Nanobody substitutions at the interface with endoribonuclease EndoA

The surface covered by the nanobody (VHH) on endoribonuclease EndoA, from an unclassified Clostridium, consisted of largely hydrophobic strands bordered by more polar loops. All structures and outcomes here were computed rather than measured, and real binding may differ from these predictions.

Target sequence: MKKEKYEIGDIVFVSKYKYENGEDGNNHLFVIISNDNEYIPIEYFGMIVSSQIKKAKYKSNVKIIKNNENGLHQDSIVKCDYIYKFPSKNIVMKIGRVDIDDYLKFIEIYNKFLEKVNEKITEKINL

Starting nanobody: EVQLVESGGGLVQPGGSLRLSCAASGRTESIRYVGWFRQAPGKGRELVASISVDPPLSYYPDSVEGRFTISRDNAKRMVYLQMNSLRAEDTAVYYCAALTLSPGYEWRLYWGQGTQVTVSS

Predicted starting complex, target first:
Amino acid sequence: MKKEKYEIGDIVFVSKYKYENGEDGNNHLFVIISNDNEYIPIEYFGMIVSSQIKKAKYKSNVKIIKNNENGLHQDSIVKCDYIYKFPSKNIVMKIGRVDIDDYLKFIEIYNKFLEKVNEKITEKINL
Amino acid sequence: EVQLVESGGGLVQPGGSLRLSCAASGRTESIRYVGWFRQAPGKGRELVASISVDPPLSYYPDSVEGRFTISRDNAKRMVYLQMNSLRAEDTAVYYCAALTLSPGYEWRLYWGQGTQVTVSS
């Protein structure tokens, strides 16, 4: 039986992805958060992995320590305030995989960020 | 700013072995990952092995697991692909690629020119 090419929690290098405004982004590391639920996915969803470690001070960013499983070249951050979409054909290389505790932390932070945004939208609607 | 030159391709019989080499030059201190890719006629380019620089961790897709081995000689700025138990479907142009990270936190991907591997009965 053929396995999925990439799994949730994989850290991958992506050559081209899309910003929310439709502009192209290029050449970045992502942790895969989800996929299109096909037997062999053609689209994946991920959060940016950045080497700019000083940005760990922001609440939506989660620091991850490099280790043998995640394959990171240095301690890094995951930007949990946005999930990007990219086709599987744009994934160039698998770097490693985060552990389950890190993954759960990313999801927790993302959900808290969404909750805060929704509260602000609700306040504006209740004019 | 990184140049890659592959060598070691050639004609080999099924079940045979071949070792590819990738020589890196230029700003090689920026390299963080190296990969071997292949492209068969009429097909897309696919990864067949990768290795991180520090710590050295290797990855292989299922199609070559147990047959191919990537290794690195840091002192010589060389990356190798040992290919064993070769099959006709391994026939392709093989490319070395390096993934670099600049001081400005930009990732860049550099490609070699490729080396032909032909496995024929």

Residues were numbered sequentially along each chain, not by an antibody scheme. The target's strands contributed Phe13, Asn27 to Leu29 and Val92 to Arg97, while its loops contributed Ser51, Gln52 and much of the stretch from Asn67 to Gln74. Each design was made from the template, meaning the best design up to that point, and compared with it. All substitutions were in the nanobody.

1. The first design combined Y33S/G35M/Y59F/W107R. In CDR1, Tyr33 hydrogen-bonded to the backbone of target Gly71 and lay against Ile95, while Gly35 grazed target Met93. Tyr59 in CDR2 rested on target Lys94. Trp107 in CDR3 covered target Phe13, Asn27, Leu29 and His73, with a hydrogen bond from its backbone to Asn27. Predicted binding was far weaker, and no reliable complex emerged. Loss of aromatic surface was a plausible cause, but the substitutions could not be judged separately.

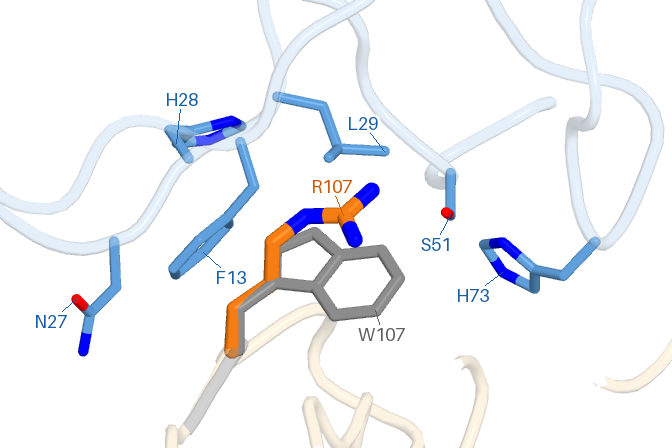
W107R, overlaid on the template's pose, with the old side chain in gray, the new one in orange and target residues including Phe13, Asn27, Leu29 and His73 in blue. Only one of the repeated predictions is pictured each time, with dashes for its possible hydrogen bonds; some don't hold up in repeat predictions, and the text doesn't count them.

2. Y59Q replaced the CDR2 tyrosine that lay against target Lys94. Predicted binding was essentially unchanged, and the template was kept. Gln59 formed a hydrogen bond to the backbone of target Ile95, which may have offset the lost ring contact.

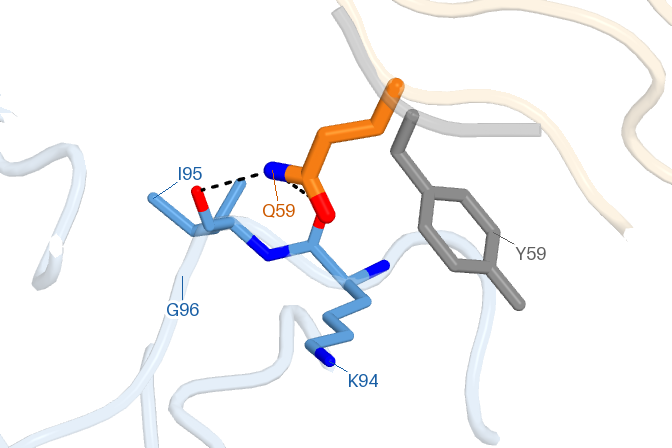
Y59Q beside target Lys94, Ile95 and Gly96.

3. In CDR3, Y105V put a short, branched side chain in place of the ring that leaned on target Ser51 and Gln52. This was predicted to weaken binding greatly. The nanobody could not be placed with confidence, so the new contacts were unknown. Valine probably lacked the reach and flat face needed to cover this loop.

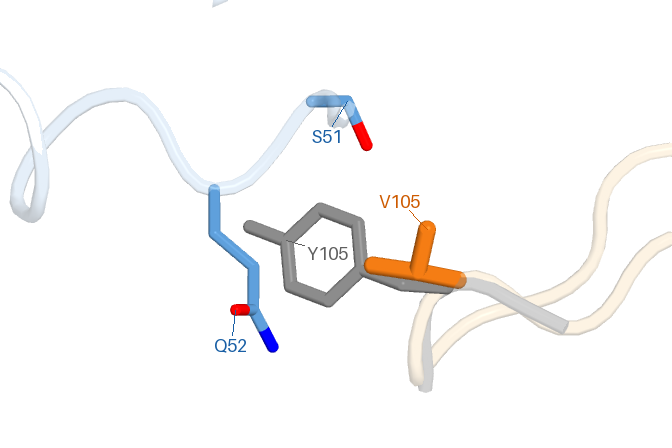
Y105V with target Ser51 and Gln52.

4. Y105G removed the same side chain from target Ser51 and Gln52 altogether. Predicted binding was much weaker, with no dependable binding mode. As with valine, the missing ring was the likely cause, and glycine may also have loosened CDR3.

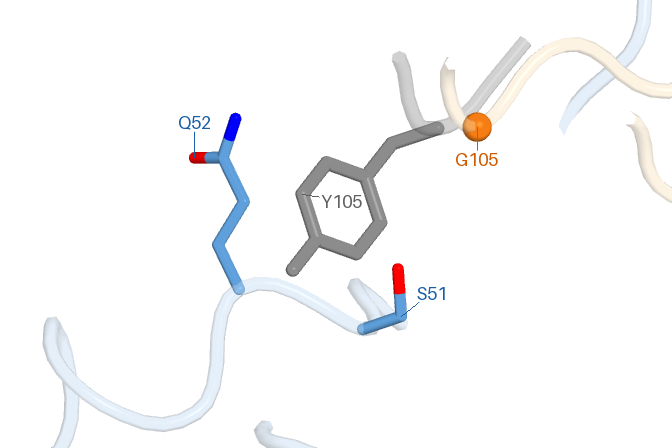
Y105G next to target Ser51 and Gln52.

5. V34M/D54K/Y105G/R108K altered all three CDRs. Val34 had no consistent target contact, Asp54 brushed target Lys66, Leu72 and His73, and Arg108 brushed target Asn27. Tyr105 lay on target Ser51 and Gln52. The set was predicted to weaken binding sharply and left the complex uncertain. Y105G alone had been enough for such a loss, so the other substitutions could only be said not to have rescued it.

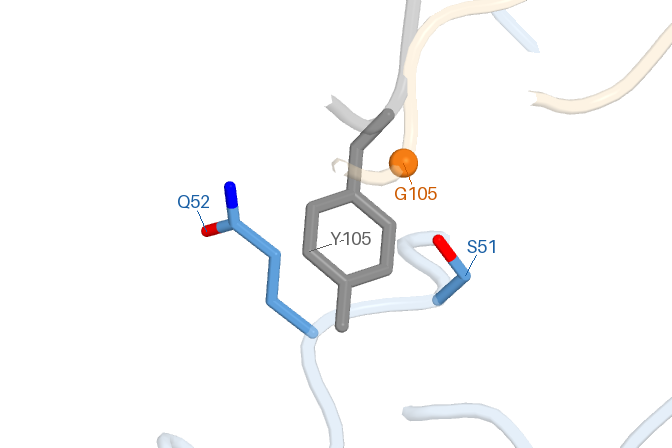
Y105G in the combined design, with target Ser51 and Gln52.

6. Y33Q changed only the CDR1 tyrosine that bridged the target's Gly71 backbone and Ile95. Predicted binding became far weaker, and no trustworthy placement was obtained. Glutamine can form hydrogen bonds, but it presumably could not replace a rigid ring that covered a hydrophobic strand while holding a hydroxyl toward the loop.

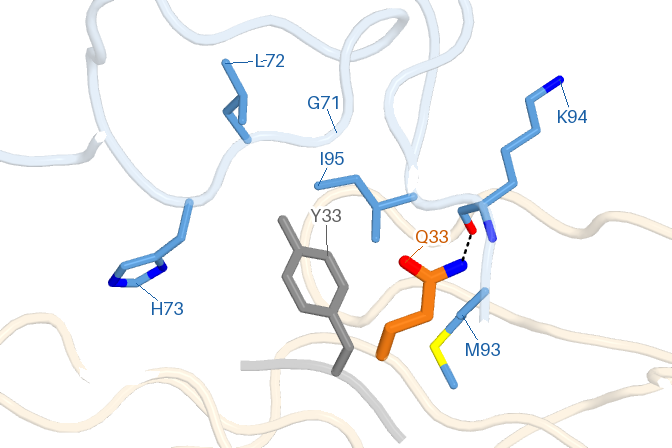
Y33Q among target residues including Gly71, His73, Met93 and Ile95.

7. W107Y exchanged one aromatic residue for another where CDR3 met target Phe13, Asn27, Leu29 and His73. Although conservative, the substitution was predicted to weaken binding severely, and the new contacts could not be assigned. The broader indole of tryptophan was probably needed to fill this partly hydrophobic patch.

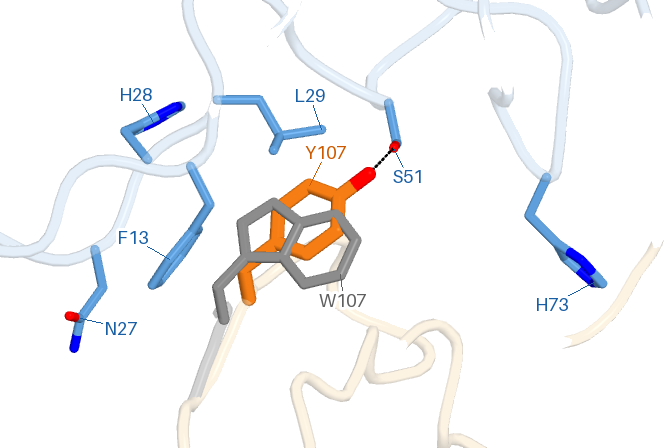
W107Y with target Phe13, Asn27, His28, Leu29, Ser51 and His73.

8. L101Q placed an amide where CDR3 Leu101 had rested against target His73. Predicted binding was stronger, and this design became the template. Gln101 hydrogen-bonded to target Ser51 and His73. Its amide apparently suited these polar loop residues better than leucine, whose side chain cannot form hydrogen bonds.

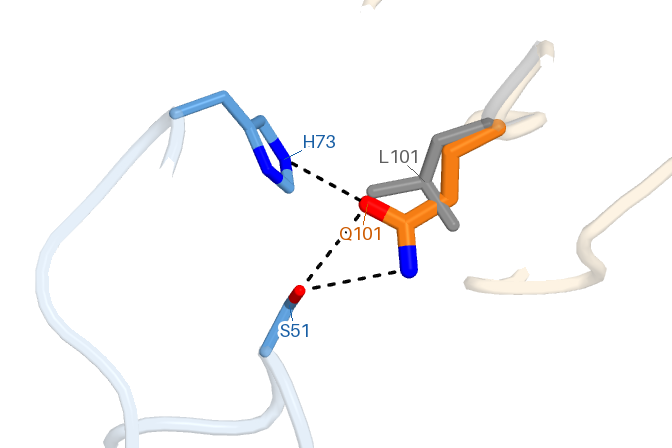
L101Q with target Ser51 and His73.

9. P55L replaced a CDR2 proline that made only glancing contact with target Lys66, Asn68 and Leu72. The substitution was predicted to strengthen binding greatly and joined L101Q in the template. Leu55 settled against target Asn68 and Gly71. The longer side chain probably closed a gap at this loop, and release of proline's backbone constraint may also have helped.

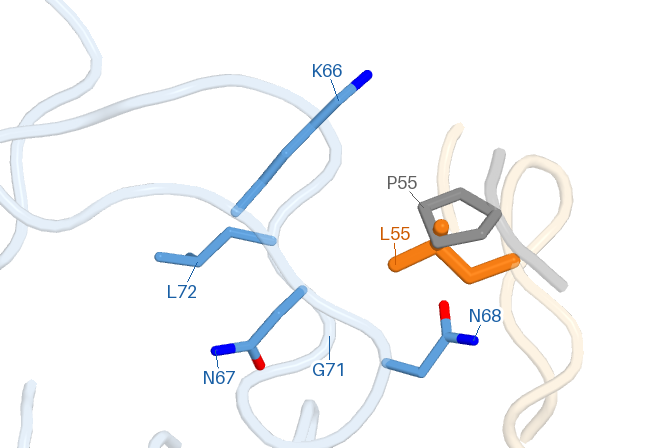
P55L beside target Lys66, Asn67, Asn68, Gly71 and Leu72.

10. L57S/Y59R/L99R/W107E introduced polar or charged residues into CDR2 and CDR3. Leu57 had contacted target Asn68, Tyr59 target Lys94, and Leu99 target Phe13, while Trp107 occupied its patch around target Phe13 and Leu29. Much weaker binding was predicted, without a credible complex. Charges beside these hydrophobic target residues were probably costly to bury, although the loss of Trp107 might have sufficed.

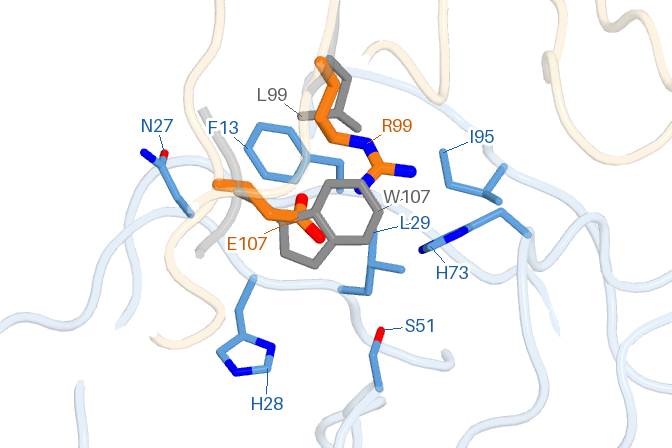
W107E and L99R, overlaid on the template's pose, near target Phe13, Asn27, Leu29, His73 and Ile95.

11. V53M lengthened a CDR2 residue that had no consistent contact with the target. Predicted binding stayed about the same, and the substitution was not adopted. Met53 did not engage the target either, which likely explained the neutral result.

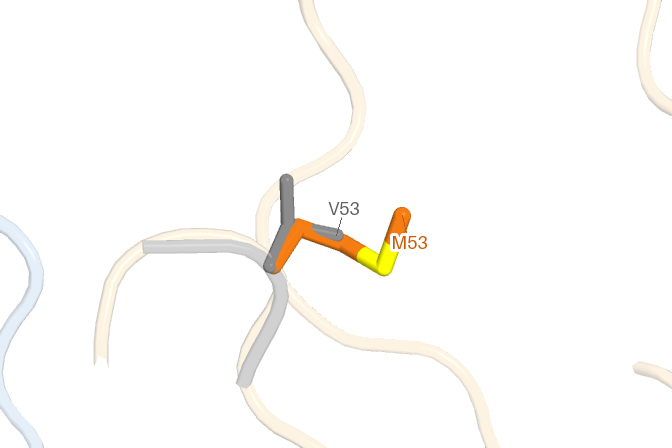
V53M, with no target residue near enough to be drawn.

12. Y33S shortened Tyr33, which in this template hydrogen-bonded to the backbone of target Gly71 and His73 and lay on Ile95. The change was predicted to weaken binding greatly, leaving the nanobody's position unresolved. Serine retained a hydroxyl but was probably too short to reach the loop or cover the strand.

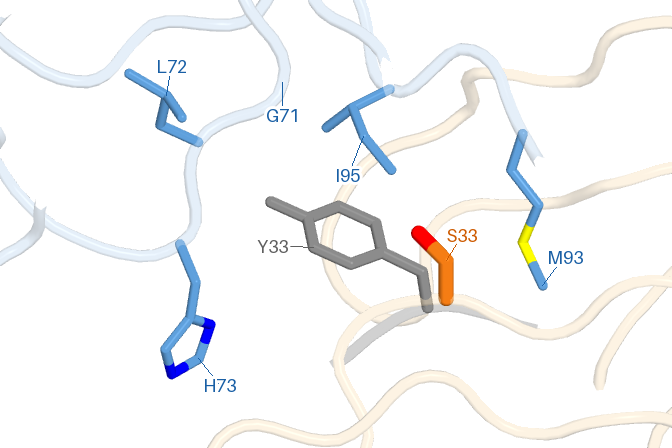
Y33S with target Gly71, Leu72, His73, Met93 and Ile95.

13. Y33I/G35Y/L57F/L99F removed the ring that linked the target's Gly71 loop to Ile95 and added rings elsewhere. Gly35 had skimmed target Met93, and Leu57 and Leu99 had touched target Asn68 and Phe13, respectively. Predicted binding was far weaker, and the interface could not be modelled reliably. The added rings apparently failed to compensate for Tyr33 and may also have crowded the site.

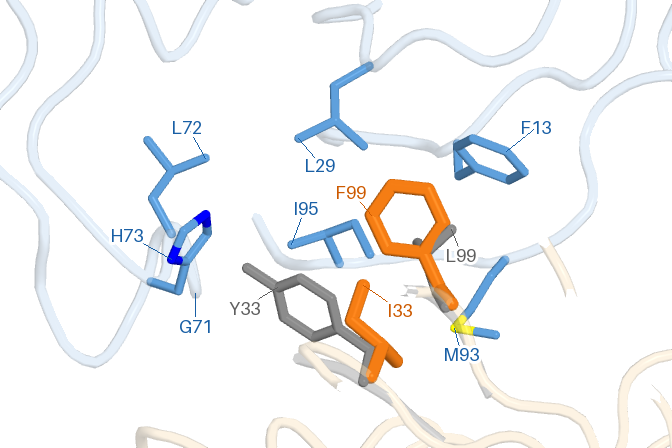
Y33I and L99F, overlaid on the template's pose, near target Phe13, Gly71, His73, Met93 and Ile95.

14. Y33L put an aliphatic side chain in place of the tyrosine that touched target Ile95 and bonded to the Gly71 and His73 backbone. Once more, predicted binding was much weaker and the bound arrangement uncertain. Together with the glutamine and serine results, this suggested that neither hydrophobicity nor hydrogen bonding alone could stand in for tyrosine.

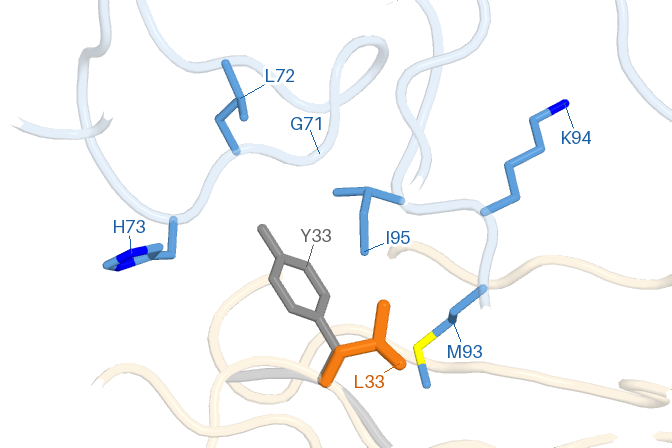
Y33L, overlaid on the template's pose, with target residues including Gly71, His73 and Ile95.

15. S52N/L55I/L99V/R108S changed CDR2 and CDR3 together. Ser52 had no consistent target contact, Leu55 lay against target Asn68 and Gly71, Leu99 met target Phe13, and Arg108 grazed target Asn27. The combination was predicted to strengthen binding and became the template. Asn52 hydrogen-bonded to the backbone of target Gly71, and Ile55 kept only the Asn68 contact. Val99 touched target Phe13 and Met93, whereas Ser108 made only slight contact with target Phe13 and Asn27. Elsewhere in the nanobody, Asp54 gained a hydrogen bond to target His73, and Leu109 came to rest on target Val92. Target His73 in turn lost its hydrogen bonds with Tyr33 and Gln101 and its contact with Trp107. The gains in CDR2 bonding and strand coverage may have outweighed these losses, but no single substitution could be credited.

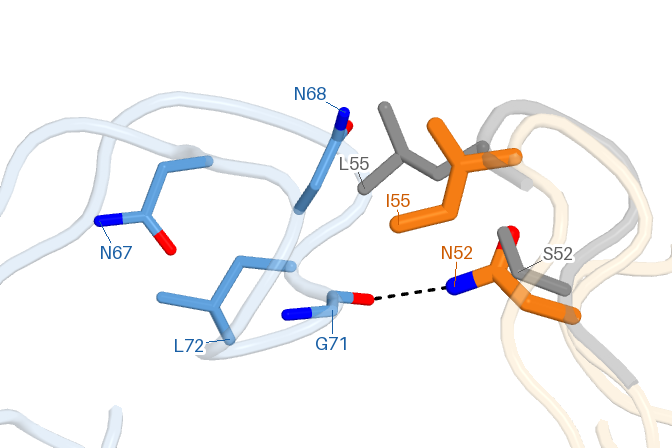
L55I and S52N beside target Asn67, Asn68, Gly71 and Leu72.

Design 15 was the best overall, carrying S52N/P55I/L99V/L101Q/R108S relative to the starting nanobody. Its predicted binding was far stronger than at the start, and its interface was modelled with confidence.

Final nanobody: EVQLVESGGGLVQPGGSLRLSCAASGRTESIRYVGWFRQAPGKGRELVASINVDIPLSYYPDSVEGRFTISRDNAKRMVYLQMNSLRAEDTAVYYCAAVTQSPGYEWSLYWGQGTQVTVSS

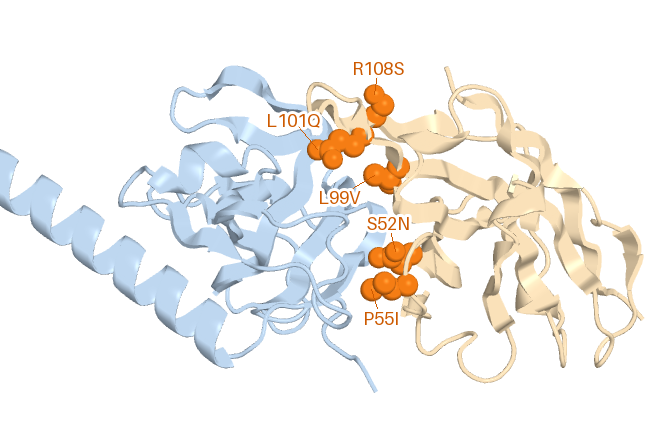
The whole final complex, with the target in pale blue, the nanobody in pale orange and the side chains that differ from the start as orange spheres.

Overall, the predictions favored a binder anchored by large aromatic residues: Tyr33 between the target's Gly71 backbone and Ile95, Tyr105 on target Ser51 and Gln52, and Trp107 over target Phe13, Asn27 and Leu29. Around them, the nanobody's nonpolar Phe37, Leu47, Val99 and Leu109 covered target Phe13, Val92 and Met93, although none was tested individually.

At the target's loops, the predictions favored glutamine at nanobody position 101, bonding to target Ser51, and a branched aliphatic residue rather than proline at 55, against target Asn68. Hydrogen bonds from Asn52 and Asp54 to target Gly71 and His73 were supported only as part of a combined design. Position 59 accepted tyrosine or glutamine, and position 53 valine or methionine. The changes to avoid were smaller side chains at 33, 105 or 107 and, less certainly, charges facing the target's Phe13 patch.